A minibinder against a Rhodospirillales carbonic anhydrase

We start with a 64-residue minibinder that lays three strands against a helix and the C-terminal strand of its target, a carbonic anhydrase from Rhodospirillales. Every structure and every effect on binding here is computed, not measured.

The starting design is: QLSPEEAERLIDELAKELGLLVVTVKEPEGPIRVIENKNDNIKMIPASTPFEETAREMREVARQ

The target is: MGMLAAAPGLARAADYGRIDAFLVNCMDPRIVIASHRYMQAAGLAEGRYSQFVMAGGPLAVIADSFADWRKTFWDNLGATIQLHNIHRVVALSHRDCGAVRIAFGPEAVATPELETARHALLLGQFRQAVLAAHPTLTVETGIMALDGSVQAVV

The two are predicted to dock like this:
């Protein structure tokens, strides 16, 4: 925010073309390719989305165990809005997430149903937090299975 | 009686009133509503559940 508080004209002068979305997801190597394919299927090929990657992805923005990373996330969201003119956030958690087990313990995700509930609630909190800070964005949230399929959360 | 849109608005209003987090997950067998209170008590019900029954479940979760 501070370093990128340039006037709107400066942000437009950087002309990145049409950057439609900001992807927020995990660094887990098993979902890297799948996440790209998901964005491509949504019409967002290479060069059409910016990205923020950290352990736990959008869930780390909400989980208290990773509170030290929150400022970094918010600063990067502010940066991509100013530099890339994104209006759309795509936030993907993924199944079998080590960061969620660390933050909530293995018992909180011990069954597929408990995992679904925990991820869905955290994604809902993430969506609320982003919209509270930036009400003009749209926020799409989903849970990615390891096969790359995504269950929407609304 | 209620349209789906009206039911969702009333559920959102009730969730705010009761201090609940309510989200919906797309599932192959139909959407599932997930309800959490401030004490980490969680309930899952079909999103197709009629509003009156949904409201009863929400109030029950809020009391836990």

The binder's Thr24 and Lys26 make backbone hydrogen bonds to Val154 and Ala152 of the target strand, while its Val23 and Val25 fit between that strand and the helix. The helix presents Leu121 to the binder's Leu21, Val23, Val34, Glu36 and Ile42. Each round mutates the best design so far, which we call the parent sequence, and is judged against it.

Round one puts leucine in place of Val25, and predicted binding is far weaker. On the binder's first strand, valine rests against the target's Thr116 and Val153; with leucine, the binder cannot be placed reliably. The space may be too tight for a longer side chain.

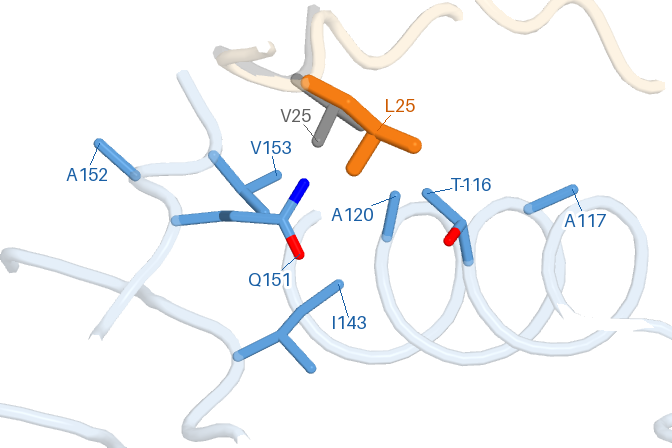
Leucine in place of Val25, overlaid on the parent pose, with the old side chain gray, the new one orange, and target residues including Thr116 and Val153 blue. The close-ups each come from a single predicted structure, whose polar contacts are dashed; the text follows the consensus of the predictions, so the two can differ.

Round two brings valine in place of Glu36, glutamine in place of Ile42 and histidine in place of Met44. The set is predicted to be very damaging. In the parent sequence, Glu36 forms a salt bridge with the target's Arg118, Ile42 meets its Leu121 and Met44 its Glu113. No credible complex emerges for the variant, perhaps because two hydrophobic contacts turn polar, though we cannot separate the mutations.

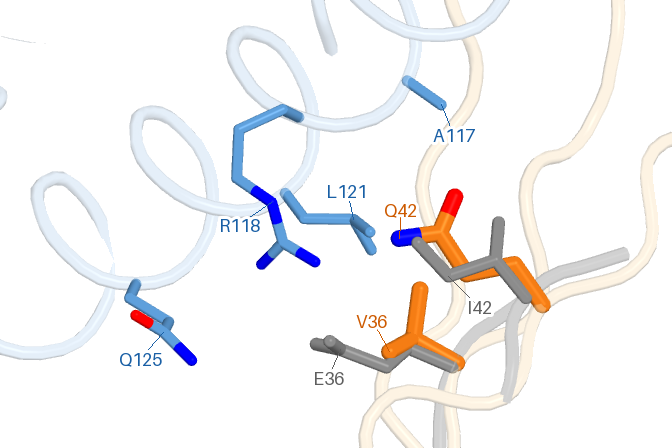
Glutamine in place of Ile42 and valine in place of Glu36, overlaid on the parent pose near target Arg118 and Leu121.

Round three has aspartate in place of Leu21, tyrosine in place of Ile42 and asparagine in place of Met44, for a large predicted loss. Leu21 and Ile42 had both covered the target's Leu121, and now the binding mode is uncertain. A short, charged aspartate seems a poor partner for leucine, but any of the three could be responsible.

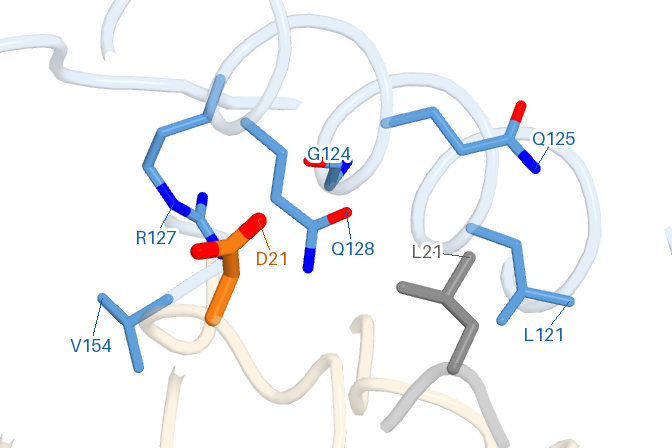
Aspartate in place of Leu21, superimposed on the parent pose beside target Leu121, Gly124 and Gln125.

In round four, glycine in place of Glu36 is predicted to strengthen binding. This second-strand position gives up its salt bridge to the target's Arg118 and now only grazes Leu121. However, the binder's Asp40 takes over the bridge, its Leu21 reaches target Gly124, and its Val34 reaches target Ala120. Removing the side chain plausibly lets the sheet settle closer to the helix. This becomes the parent sequence.

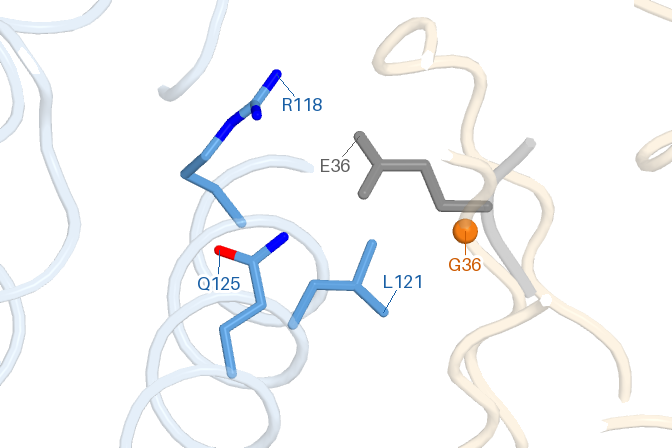
Glycine in place of Glu36, with target Arg118, Leu121 and Gln125.

Round five, threonine in place of Lys43, is computed to be unfavorable. Neither residue makes a lasting contact with the target from this third-strand position, so the contacts do not explain the result.

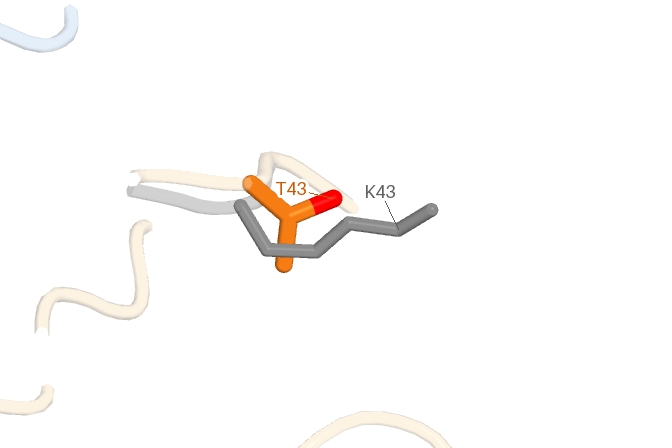
Threonine in place of Lys43, with no target residue near enough to draw.

With methionine in place of Leu21, round six is predicted to weaken binding sharply. Leucine lies along the target's Leu121, Gly124, Gln125 and Gln128, whereas the variant finds no dependable docking arrangement. In this sequence, a flexible chain may hold the end of the first strand less well than a branched one.

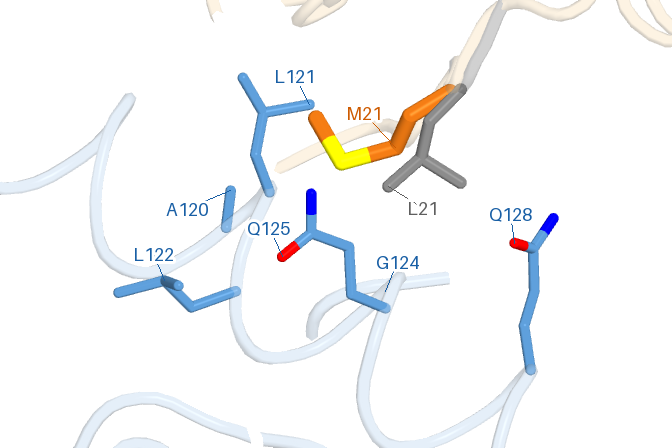
Methionine in place of Leu21, overlaid on the parent pose by target Leu121, Gly124, Gln125 and Gln128.

Round seven puts isoleucine in place of Val23 and is computed to be highly unfavorable. Isoleucine keeps valine's contacts with the target's Ala120 and Val153 and adds Gly124. But the binder's Leu21 loses that same glycine, and its Val34 loses target Leu121. One extra carbon appears to wedge the neighbors away.

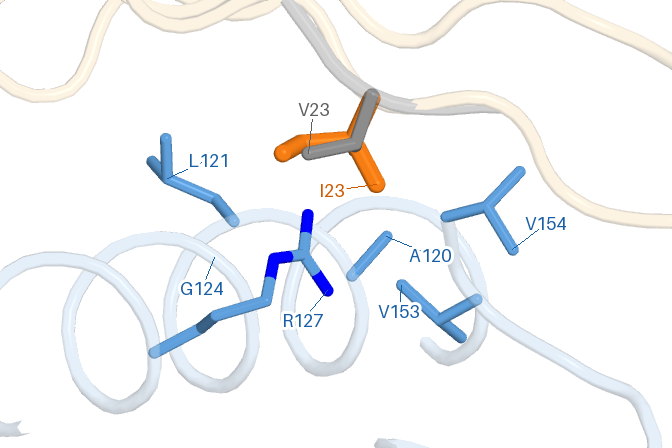
Isoleucine in place of Val23, among target Ala120, Gly124 and Val153.

Lysine in place of Arg59, in round eight, gives a predicted loss. The position is on the binder's second helix, the charge is conserved, and neither residue consistently reaches the target. The interface offers no explanation.

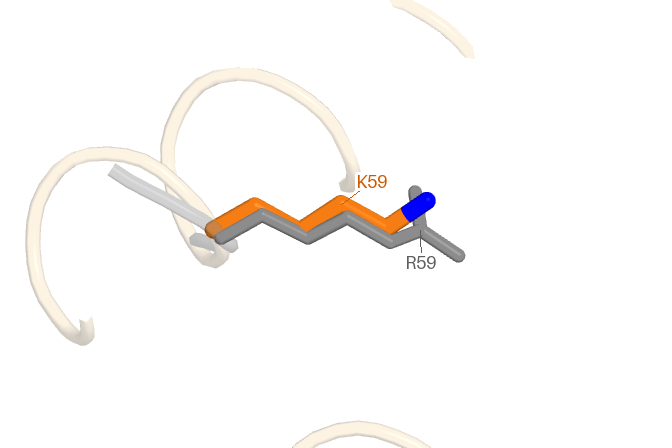
Lysine in place of Arg59, with no target residue within drawing range.

Round nine combines threonine in place of Val34, methionine in place of Gly36 and tyrosine in place of Asp40. Predicted binding is much weaker, with no trustworthy placement of the binder. Val34 had contacted the target's Ala117, Ala120 and Leu121, and Asp40 had paired with its Arg118. A hydroxyl in a nonpolar patch, added bulk and a missing charge could each contribute.

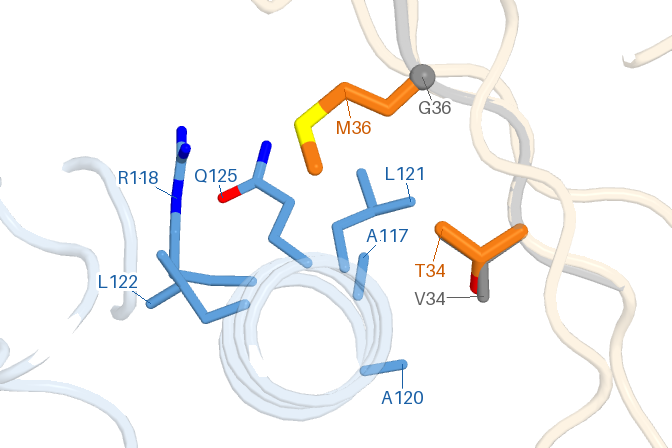
Threonine in place of Val34 and methionine in place of Gly36, superimposed on the parent pose near target Ala117, Arg118 and Leu121.

Round ten takes methionine in place of Gly36 alone, and it too is predicted to be severely damaging. Glycine only skims the target's Leu121, yet adding this side chain is enough to leave the complex undefined. That supports the idea that the helix needs clearance here.

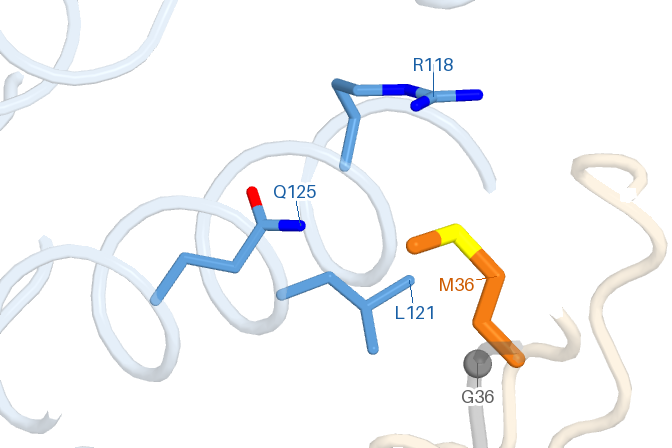
Methionine in place of Gly36, with target Arg118, Leu121 and Gln125.

Round eleven pairs methionine in place of Leu21 with lysine in place of Arg59, and the predicted loss is large. Leucine's contacts along the target helix give way to an unresolved binding mode. Each mutation was unfavorable alone, and combining them rescues neither.

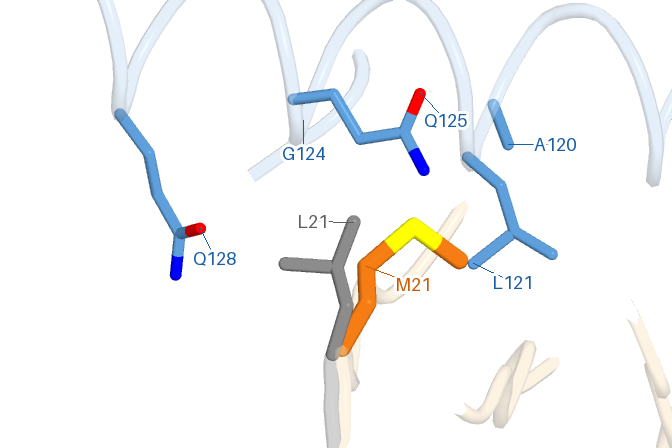
Methionine in place of Leu21, laid onto the parent pose beside target Leu121, Gln125 and Gln128.

Round twelve introduces isoleucine in place of Thr24, glutamine in place of Ile35 and phenylalanine in place of Ile42. These are predicted to be tolerated, with little net change. Ile24 keeps the backbone bond to the target's Val154 and also leans on it, position 35 stays peripheral, and Phe42 trades target Leu121 for Leu114 and Ala117. The binder's Met44 gains target Thr116 as its Val34 loses target Ala120. The changes may cancel, and the parent sequence stays.

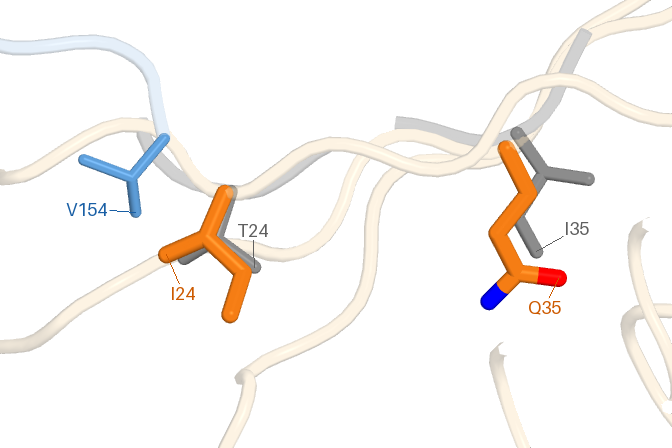
Isoleucine in place of Thr24 and glutamine in place of Ile35, with target Val154.

In round thirteen, tryptophan in place of Gly36 is computed to be strongly unfavorable. Where glycine left room beside the target's Leu121, there is now the largest side chain of all, and no convincing complex forms in the prediction. As with methionine, crowding is the likely cause.

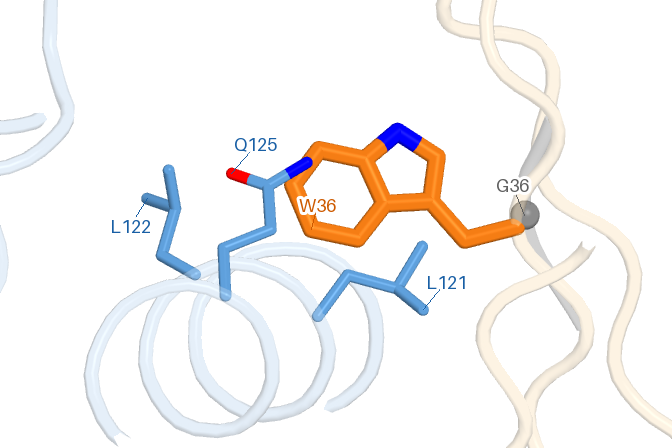
Tryptophan in place of Gly36, overlaid on the parent pose near target Leu121, Leu122 and Gln125.

Round fourteen has glutamate in place of Leu21, threonine in place of Glu27 and valine in place of Met44, a combination predicted to be advantageous. Glu21 retains contact with the target's Leu121 and Gly124 and hydrogen bonds to both the backbone and side chain of Gln125. Being longer than aspartate, glutamate can offer a nonpolar stem as well as a polar tip.

Elsewhere the interface thins. Binder positions 26 and 27 lose their hydrogen bonds to the target's Gln151, and Val34 loses target Ala120. Val44 only brushes target Ala117, where methionine had met both it and Glu113. The bonds from Glu21 may outweigh all this, but no mutation is tested alone. All three join Gly36 in the parent sequence.

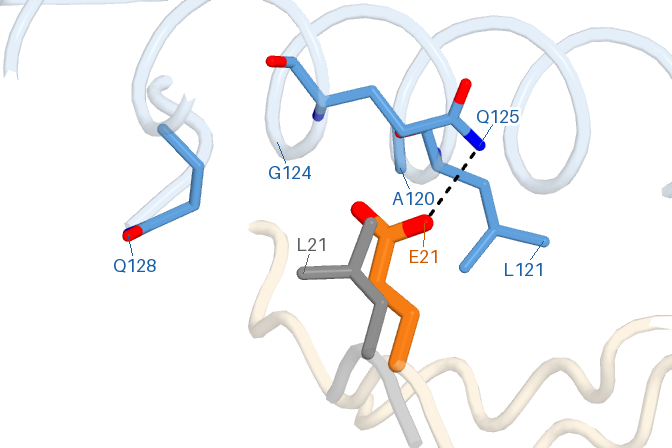
Glutamate in place of Leu21, with target Leu121, Gly124 and Gln125.

Leucine in place of Lys26, in round fifteen, leaves predicted binding about the same. This loop residue still sits against the target's Ala152 and keeps their backbone hydrogen bond, which suggests that the main chain matters most here. The binder's Glu21 loses target Leu121 and its bond to the Gln125 backbone, at no evident net cost. The mutation is not kept.

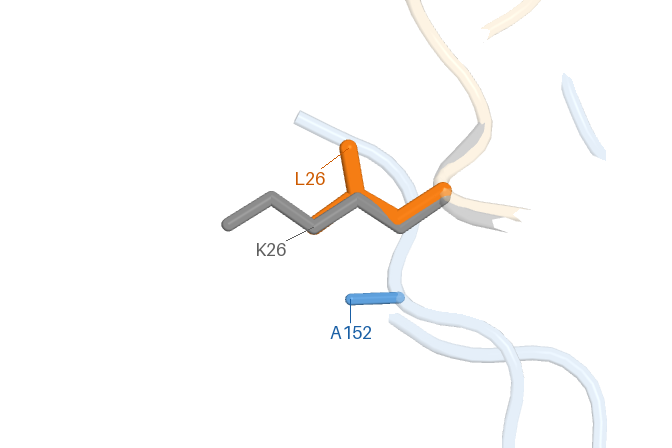
Leucine in place of Lys26, beside target Ala152.

Round sixteen puts alanine in place of Val25 and leucine in place of Ile42, and is predicted to weaken binding greatly. Alanine scarcely reaches the target's Thr116 and Val153. Leu42 adds target Ala117 and Arg118 to its Leu121 contact, and backbone hydrogen bonds appear elsewhere, but the binder's Glu21 loses its bonds to target Gln125 and its Val23 loses Leu121. Taken with round one, this suggests that position 25 wants valine's size, although Leu42 may share the blame.

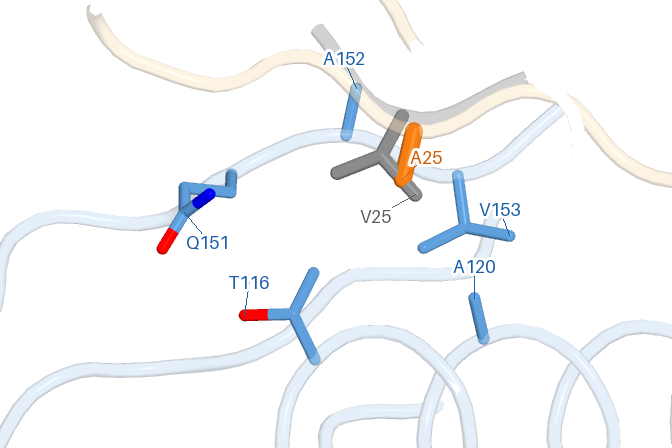
Alanine in place of Val25, with target Thr116, Ala120 and Val153.

Round seventeen brings glutamine in place of Ile32, serine in place of Asp40 and isoleucine in place of Val44. The result is a steep predicted loss. Position 32 gives up a faint contact with the target's Thr116, and serine drops the salt bridge to Arg118. The binder's Glu21 loses a hydrogen bond to target Gln125, and its Lys26 loses the backbone pairing with target Ala152. Added packing on target Ala117 from Ile44 and Ile42, and a bridge from the binder's Lys38 to target Asp64, apparently cannot compensate.

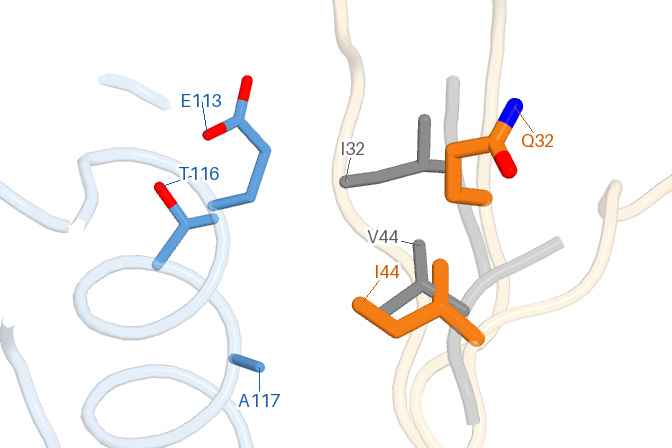
Isoleucine in place of Val44 and glutamine in place of Ile32, with target Glu113, Thr116 and Ala117.

Round eighteen has methionine in place of Glu21 and lysine in place of Thr27, and predicted binding is stronger. Methionine exchanges glutamate's hydrogen bonds for packing along the target's Leu121, Gly124, Gln125 and Gln128. Lys27, like threonine, hardly meets target Gln151. The binder's Val34 regains target Ala120, while its Val23 and Val25 lose Leu121 and Val153, respectively. Both mutations are kept.

Recall that Met21 was computed to be very unfavorable in rounds six and eleven, alongside Glu27 and Met44. Its effect therefore seems to depend on position 27, position 44 or both, though the contacts do not show how.

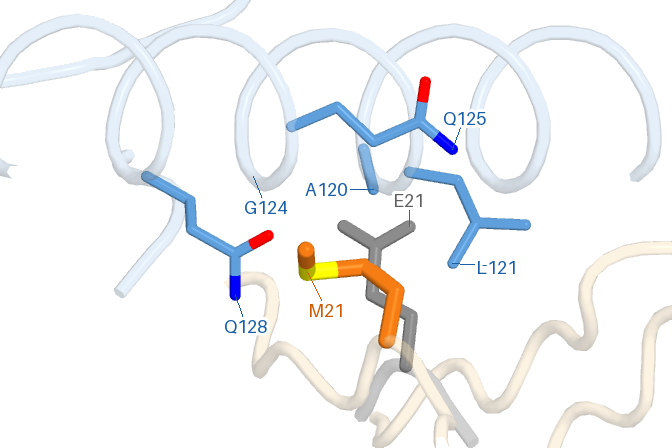
Methionine in place of Glu21, along target Leu121, Gly124, Gln125 and Gln128.

That gives us the best design overall, with predicted binding far stronger than at the start. It carries Met21, Lys27, Gly36 and Val44, and its sequence is: QLSPEEAERLIDELAKELGLMVVTVKKPEGPIRVIGNKNDNIKVIPASTPFEETAREMREVARQ

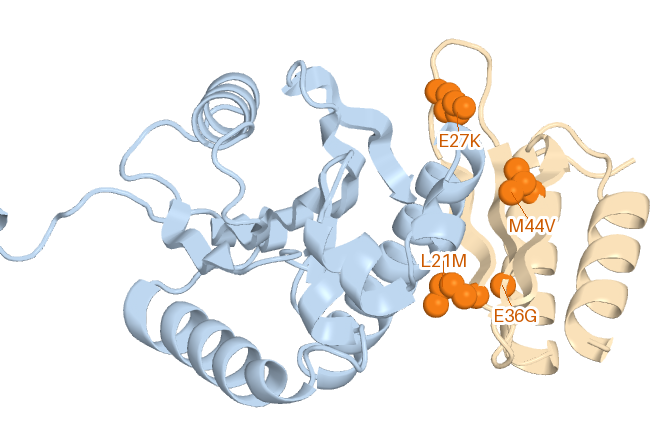
The whole final complex, with the target pale blue, the binder pale orange, and side chains that differ from the start as orange spheres.

So what does this target want? The predictions favor backbone pairing from binder positions 24 and 26 to the target's Val154 and Ala152, with some freedom in those side chains. They favor closely fitted hydrophobic residues against the helix: valines at binder positions 23, 25 and 34, and isoleucine at 42, where phenylalanine is tolerated in one combination. Binder position 21 needs enough nonpolar length to lie along the target's Leu121 and Gly124, with leucine, glutamate or methionine serving according to the surrounding sequence. The predictions also favor glycine at binder position 36, with Asp40 supplying a negative charge for the target's Arg118. They argue against bulk at 36, enlarging Val23 or resizing Val25, and against combinations that put short polar residues into the hydrophobic patch or sacrifice the salt bridge.